The target was a DUF6970 domain-containing protein from Bacteroidota.

Target sequence: MLLLILQSQSCNKERPVRVPGCIQDKIEAIQQFPKYNPPATVRRYLYRNNYVYLFSSDCCDQFNYVYDKNCAIICAPSGGISGKGDGRCSNFFTVATEETLIWQDTR

Starting nanobody binder, numbered sequentially: QLQLVESGGGLVQAGGSMRLSCAASGSTFSYAMGWHRQAPGKQRELVAAIRGDVPHYDDSVKGRFTISRDNTKNTVYLQMNSLKVEDTAVYYCARQGFDGGPPTVYWGQGTQVTVSS

The two are predicted to dock like this:
């Protein structure tokens, strides 16, 4: 029992991170359908002085979009046929800092 | 704007079969479609989904239910065979629309399926 509580280590690291409600809503929408392959992730970054949220896509040439705190699309820095995203933020991974895993689909 | 219309529910005896249909108005049916159900006093649960051409089934219905879609009619189907009393529920059509990222789920109004013993 106590070890299982320690194993739900959301206590340890990502717990104090609060996400905007619309980001949480998108995470919940992902969970209404079968898991992605590869499993979905949401990562937060500091980008141009704002926290932004990168959502991984389900397989196969789909864009991985970055959203602002109001869930407006900023760009796709990766994914797509070329893997290079949508061209609107090709330097995202060079400029963005404070990468934090917010959520991962473990189903 | 986008509407999902379920049809095909009703009363059936255990062991029987029933086919549910869900037609989407509007244009593109693209990312994923599926069926959830909610029995009285229970949480809504995924029954079957199809993403691309790959179906997925809850273990409780595997082998008895078949999901399929007809893109020319913008329609998804759930064929339910060997029905059991525990399949009694409101069945909801669900769609993840494609709008440049993880989509919002759109829900139908639901159709009642009642399986009598």
């Amino acid at each position: 029992m106590l070890l299982l509580i320690l194993q739900s280590q959301s206590c340890n690291k990502e717990r104090p991170v609060r996400v905007p409600g619309c980001i949480q809503d998108k995470i919940e929408a992902i969970q209404q359908f079968p898991k992605y392959n590869p499993p979905a992730t949401v990562r937060r970054y500091l980008y141009r002085n704002n926290y932004v949220y990168l959502f991984s896509s389900d397989c196969c040439d789909q864009f991985n979009y970055v959203y602002d705190k109001n869930c407006a699309i900023i760009c796709a820095p990766s994914g797509g046929i070329s893997g290079k995203g949508d061209g609107r933020c090709s330097n995202f991974f060079t400029v963005a800092t404070e990468e934090t895993l917010i959520w991962q689909d473990t189903r | 704007q986008l509407q999902l219309v379920e049809s095909g529910g009703g009363l059936v005896q255990a062991g029987g079969s029933m086919r549910l249909s869900c037609a989407a108005s509007g244009s593109t049916f693209s990312y994923a479609m599926g069926w959830h159900r909610q029995a009285p006093g229970k949480q809504r649960e995924l029954v079957a989904a199809i993403r691309g051409d790959v179906p997925h089934y809850d273990d409780s219905v595997k082998g008895r239910f078949t999901i399929s879609r007809d893109n020319t009619k913008n329609t998804v189907y759930l064929q339910m065979n060997s029905l059991k009393v525990e399949d009694t529920a409101v069945y909801y059509c669900a769609r993840q629309g494609f709008d440049g990222g993880p989509p919002t789920v759109y829900w139908g109004q639901g159709t009642q399926v009642t399986v009598s013993s």

All structures and outcomes below were predicted computationally and, although plausible, were not verified by experiment.

The first variant, A49W, changed a CDR2 alanine that lay against target Phe33 and Pro34. With tryptophan introduced, binding was predicted to weaken. No reliable binding mode emerged, perhaps because the indole ring could not fit where a methyl group had sat.

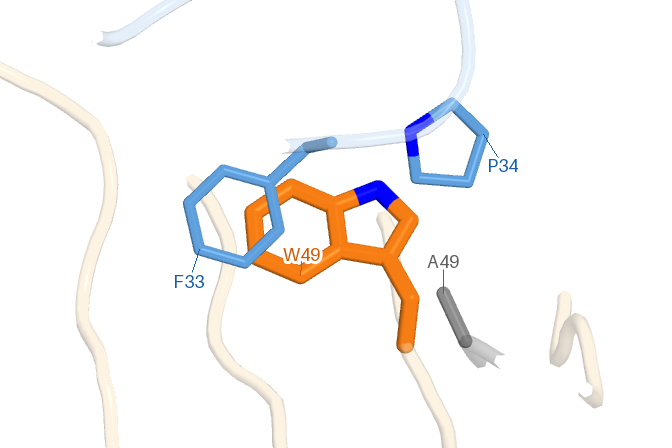
A49W with target Phe33 and Pro34, showing the old side chain in gray, the new one in orange and target residues in blue. In every panel, a dashed line is a polar contact in that particular model; the discussion ignores those that don't recur across predictions.

In Y31N+G101R, the original CDR1 tyrosine had touched and hydrogen-bonded to target Gln62, while the CDR3 glycine had grazed target Tyr65 and Tyr67. Predicted binding held steady against the parent sequence, which was retained. Binder Asn31 only brushed target Asp58 and Gln62, and binder Arg101 rested on target Ile73, so a loss and a gain may have cancelled.

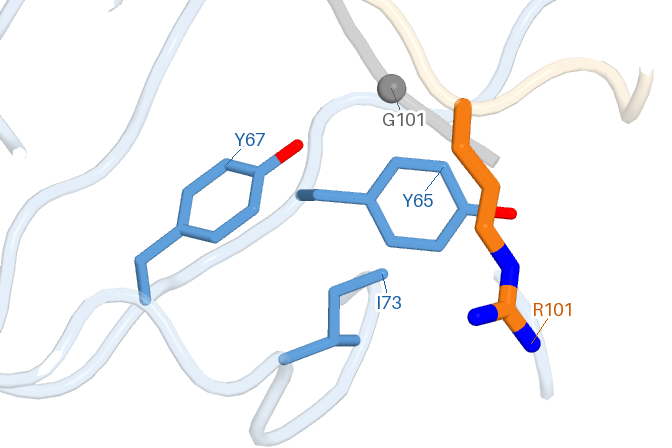
G101R with target Tyr65, Tyr67 and Ile73.

R51Y+P102W replaced a CDR3 proline that touched target Tyr67 and a CDR2 arginine that formed a salt bridge with target Asp58 and hydrogen bonds to the backbone of Pro34 and Lys35. The pair hurt computed binding. The complex could not be modelled with confidence; lost charge or added bulk could have been responsible.

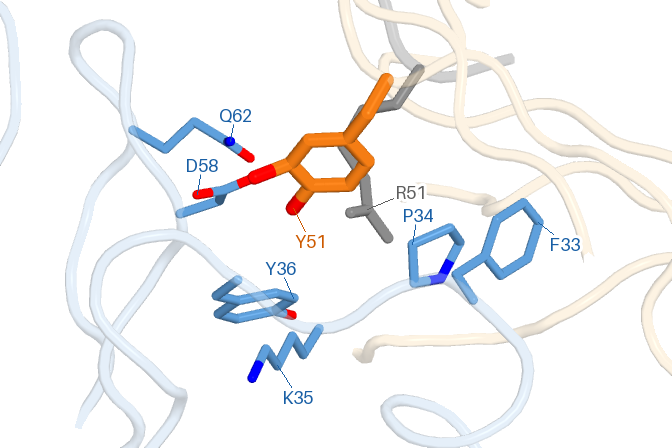
R51Y with target Pro34, Lys35, Tyr36 and Asp58.

R51K+G101S changed the same salt-bridging arginine and the glycine near target Tyr65 and Tyr67. The model indicated a much stronger interface, and this variant became the parent sequence. Binder Lys51 kept the salt bridge and the bond to target Lys35. Binder Ser101 touched target Ser57 and hydrogen-bonded to the backbone of Phe55 and Tyr65 and, through its own backbone, to Tyr67. Serine plausibly anchored CDR3, although neither change was tested alone.

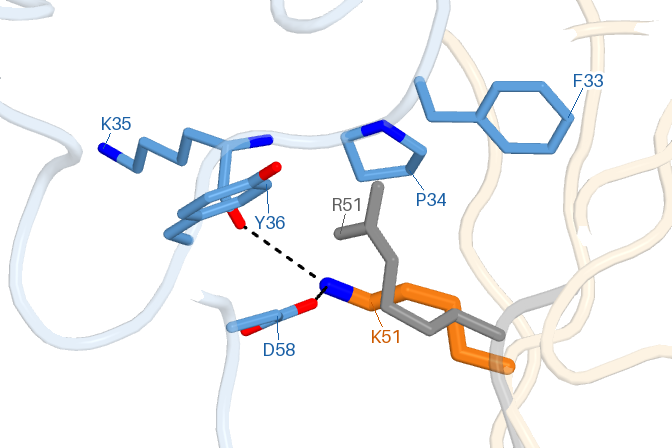
R51K with target Pro34, Lys35, Tyr36 and Asp58.

H56Y changed a CDR2 histidine resting on target Pro34. With tyrosine in place, binding was expected to stay about the same, and the change was not kept. The new ring also rested on Pro34, suggesting that either ring could serve, despite some rearranged contacts elsewhere.

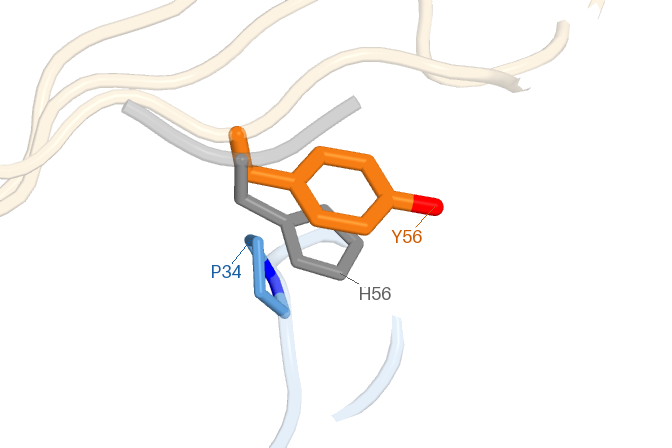
H56Y with target Pro34.

A32M lengthened a CDR1 side chain that touched target Phe33. Predicted binding deteriorated sharply relative to the parent sequence. Methionine still reached Phe33, but binder Tyr31 lost its hold on target Asp58, and binder Ala49 left Phe33. The extra bulk probably displaced its neighbors.

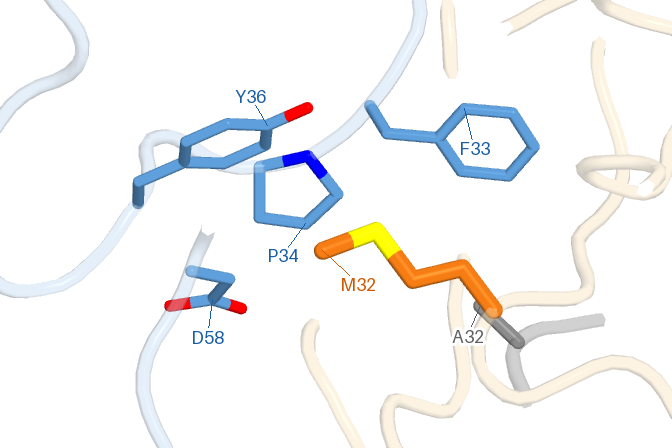
A32M with target Phe33, Pro34, Tyr36 and Asp58.

Y31F removed the hydroxyl from binder Tyr31, which in this parent sequence lay against target Asp58 and hydrogen-bonded to it. The change hurt modelled binding. Phenylalanine settled on target Cys59 instead, presumably because it could donate no hydrogen bond to the carboxylate.

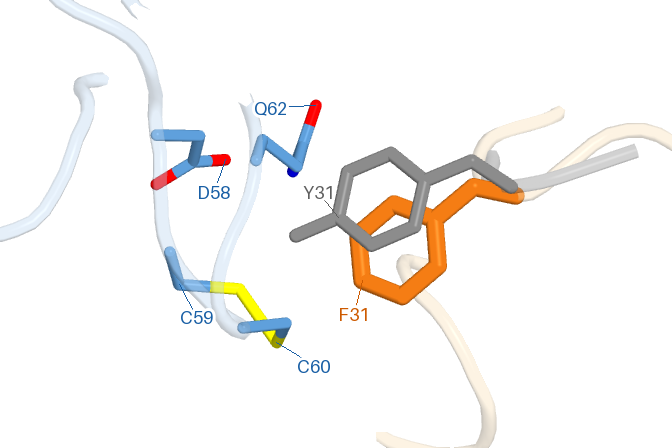
Y31F with target Asp58, Cys59, Cys60 and Gln62.

G34I added a branched side chain at a CDR1 glycine in marginal contact with target Phe33. According to the model, the interface weakened greatly. Isoleucine made contact with Phe33 while binder Ala49 lost it, which hinted at crowding, but the contacts did not explain so large a decline.

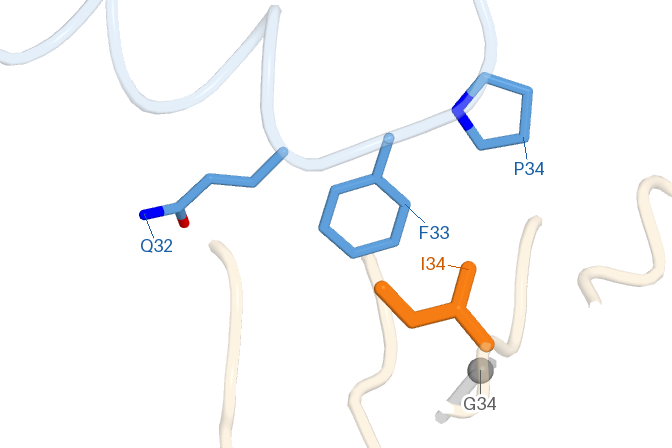
G34I with target Gln32, Phe33 and Pro34.

Q96F replaced a CDR3 glutamine lying against target Phe33. When phenylalanine was introduced, binding was predicted to improve, and the change joined R51K+G101S in the parent sequence. Binder Phe96 kept the contact and Tyr31 joined it, while Ala49 and Ala94 withdrew from the target ring. Binder Leu46 also gained a hydrogen bond from its backbone to target Gln32. An aromatic partner probably suited Phe33 better than a polar amide had.

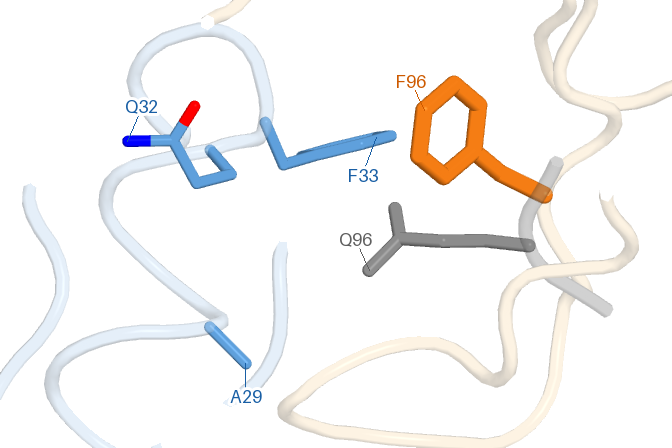
Q96F with target Ala29, Gln32 and Phe33.

A32R+F98T changed the alanine beside target Phe33 and a CDR3 phenylalanine that leaned on target Gln62. Computed binding fell far below that of the parent sequence. Binder Arg32 formed a salt bridge with target Asp58 and a hydrogen bond to the Cys59 backbone, but binder Tyr31 lost its contacts and Thr98 scarcely reached target Gln62. Arginine may have competed with Tyr31, or threonine may have been too small.

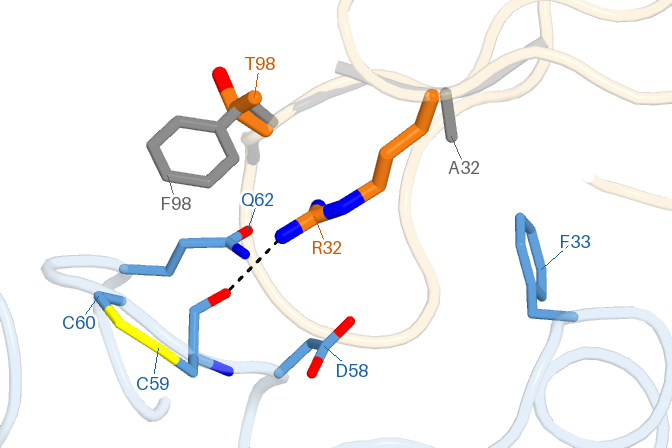
A32R+F98T with target Phe33, Asp58, Cys59 and Gln62.

S101Y replaced the serine that now sat against target Tyr36 and Ser57 and hydrogen-bonded to Tyr36, Tyr67 and the Ser56 backbone. This severely hurt predicted binding. The binder shifted, leaving its Tyr101 only skimming target Tyr67 and Ile73. The site that held serine was probably too tight for a ring, even one bearing a hydroxyl.

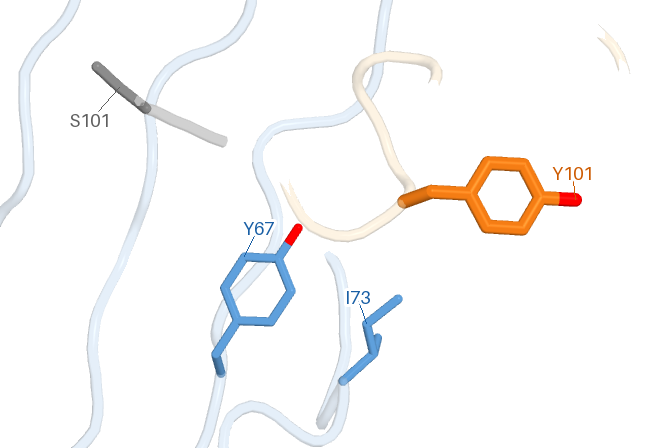
S101Y with target Tyr67 and Ile73, the old binder overlaid on the new pose.

H56F+P103L changed the histidine on target Pro34 and a CDR3 proline on target Phe33. The model pointed to a far weaker interface. It gave no dependable placement from which to read contacts. Because tyrosine had been tolerated at binder position 56, loss of proline's rigidity seemed the likelier cause, but the changes were not separated.

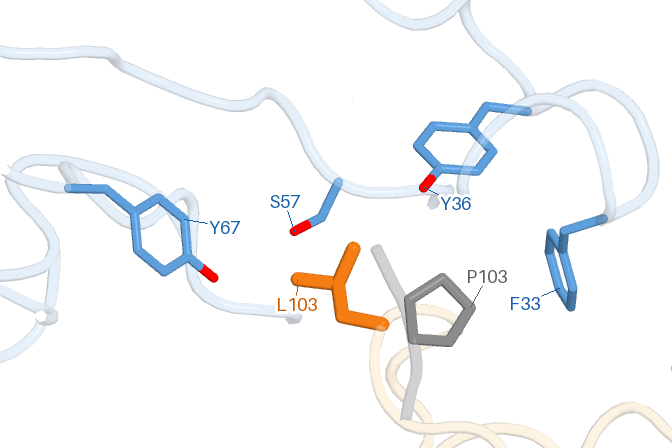
P103L with target Phe33, Tyr36, Ser57 and Tyr67, the variant overlaid on the earlier pose.

F96D+S101D placed carboxylates where phenylalanine had met target Phe33 and serine had bonded to target Tyr36, Ser56 and Tyr67. With both introduced, binding was expected to weaken greatly. In a shifted pose, binder Asp96 still touched target Phe33, whereas binder Asp101 only grazed target Cys71, Ala72 and Ile73. The cost of burying charge at either site was a plausible reason.

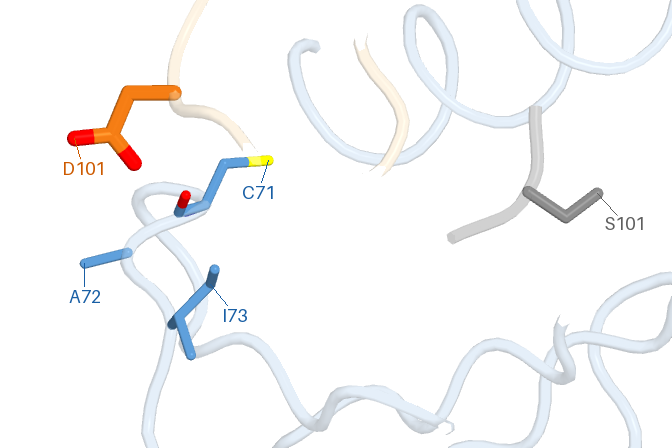
S101D with target Cys71, Ala72 and Ile73, the old binder overlaid on the new pose.

A32M+S101I enlarged both the alanine next to target Phe33 and the serine next to target Tyr36 and Ser57. Predicted binding dropped steeply from that of the parent sequence. No convincing complex was obtained. A32M had already been costly alone, so the share due to isoleucine, which lacks serine's hydroxyl, remained unknown.

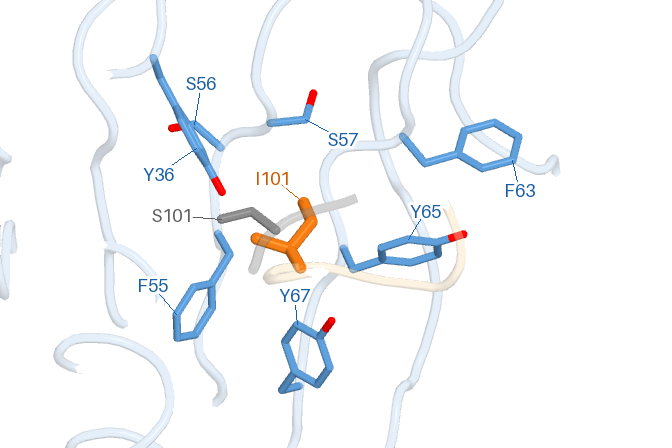
S101I with target Tyr36, Ser56, Ser57 and Tyr67.

F96V put a smaller hydrophobic side chain in place of the ring on target Phe33. The change hurt computed binding badly. Valine still touched Phe33, but the binder moved, and its Tyr31 and Leu46 lost their hydrogen bonds. Hydrophobicity alone thus seemed insufficient without the reach or flat face of the ring.

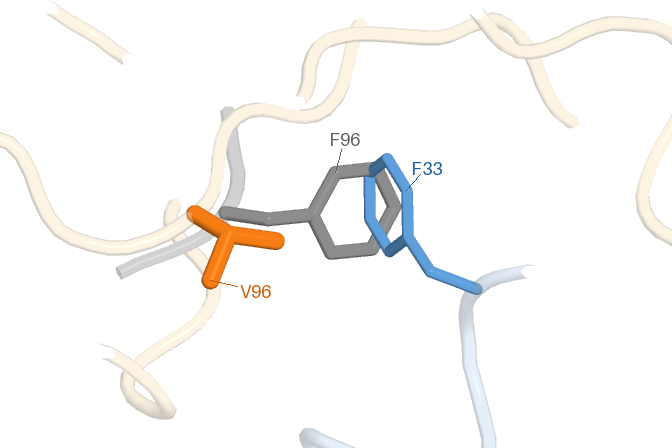
F96V with target Phe33, the old binder overlaid on the new pose.

F98P changed the phenylalanine resting on target Gln62. The modelled interface became much weaker. The binder could not be placed reliably, possibly because proline both removed the aromatic contact and constrained the CDR3 backbone.

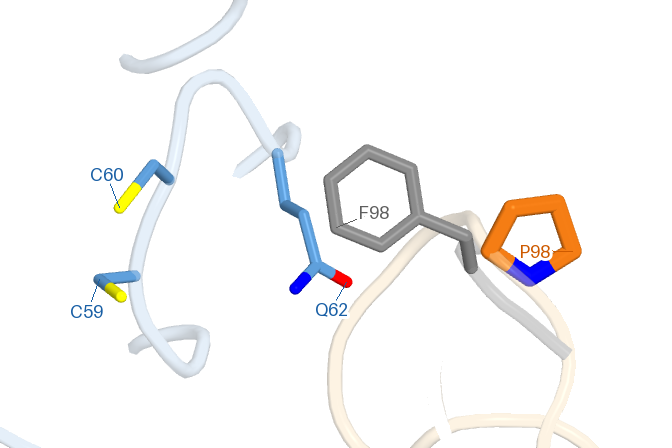
F98P with target Cys59, Cys60 and Gln62.

Y31F was tried again in the parent sequence carrying Q96F, where the tyrosine touched target Phe33 and hydrogen-bonded to Asp58. With phenylalanine substituted, binding was predicted to weaken sharply. Binder Phe31 made no lasting target contact, and binder Leu46 lost its contacts with target Gln32 and Phe33. The hydroxyl probably helped position the ring, although the bond to Asp58 had been lost without penalty in H56Y.

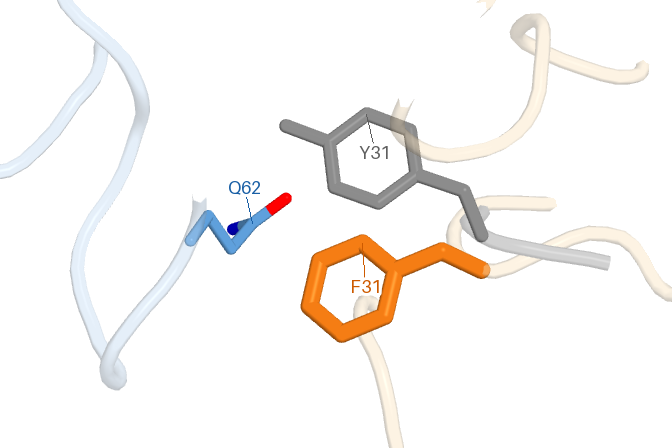
Y31F with target Gln62, the old binder overlaid on the new pose.

The best design overall carried R51K+Q96F+G101S. Its interface was modelled with confidence, and its predicted binding was far better than that of the starting nanobody.

Final sequence: QLQLVESGGGLVQAGGSMRLSCAASGSTFSYAMGWHRQAPGKQRELVAAIKGDVPHYDDSVKGRFTISRDNTKNTVYLQMNSLKVEDTAVYYCARFGFDGSPPTVYWGQGTQVTVSS

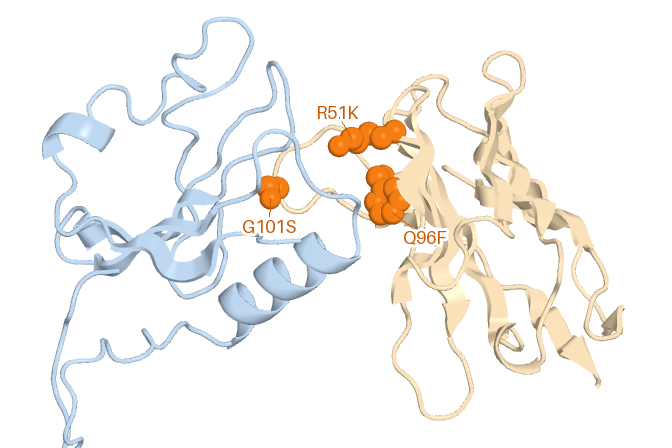
The final complex, with the target in pale blue, the binder in pale orange and the side chains changed by R51K+Q96F+G101S as orange spheres.

The predictions favored a binder that enclosed target Phe33, with an aromatic ring at binder position 96 supported by Tyr31, Ala32, Leu46 and Pro103. Opposite target Asp58, they favored a positive charge at binder position 51 and tyrosine over phenylalanine at 31, although asparagine there had been tolerated in an early paired change. A small hydroxyl-bearing residue at binder position 101 suited the site formed by target Tyr36, Ser56, Ser57 and Tyr67. Binder Phe98 and the adjoining backbone held target Gln62, while either histidine or tyrosine at binder position 56 could cover target Pro34.

The predictions disfavored added bulk at binder positions 32, 34 and 49, a large replacement for Ser101, valine at 96 and proline at 98. On the weaker evidence of paired changes, they also argued against negative charge at 96 and 101 and against replacing Pro103.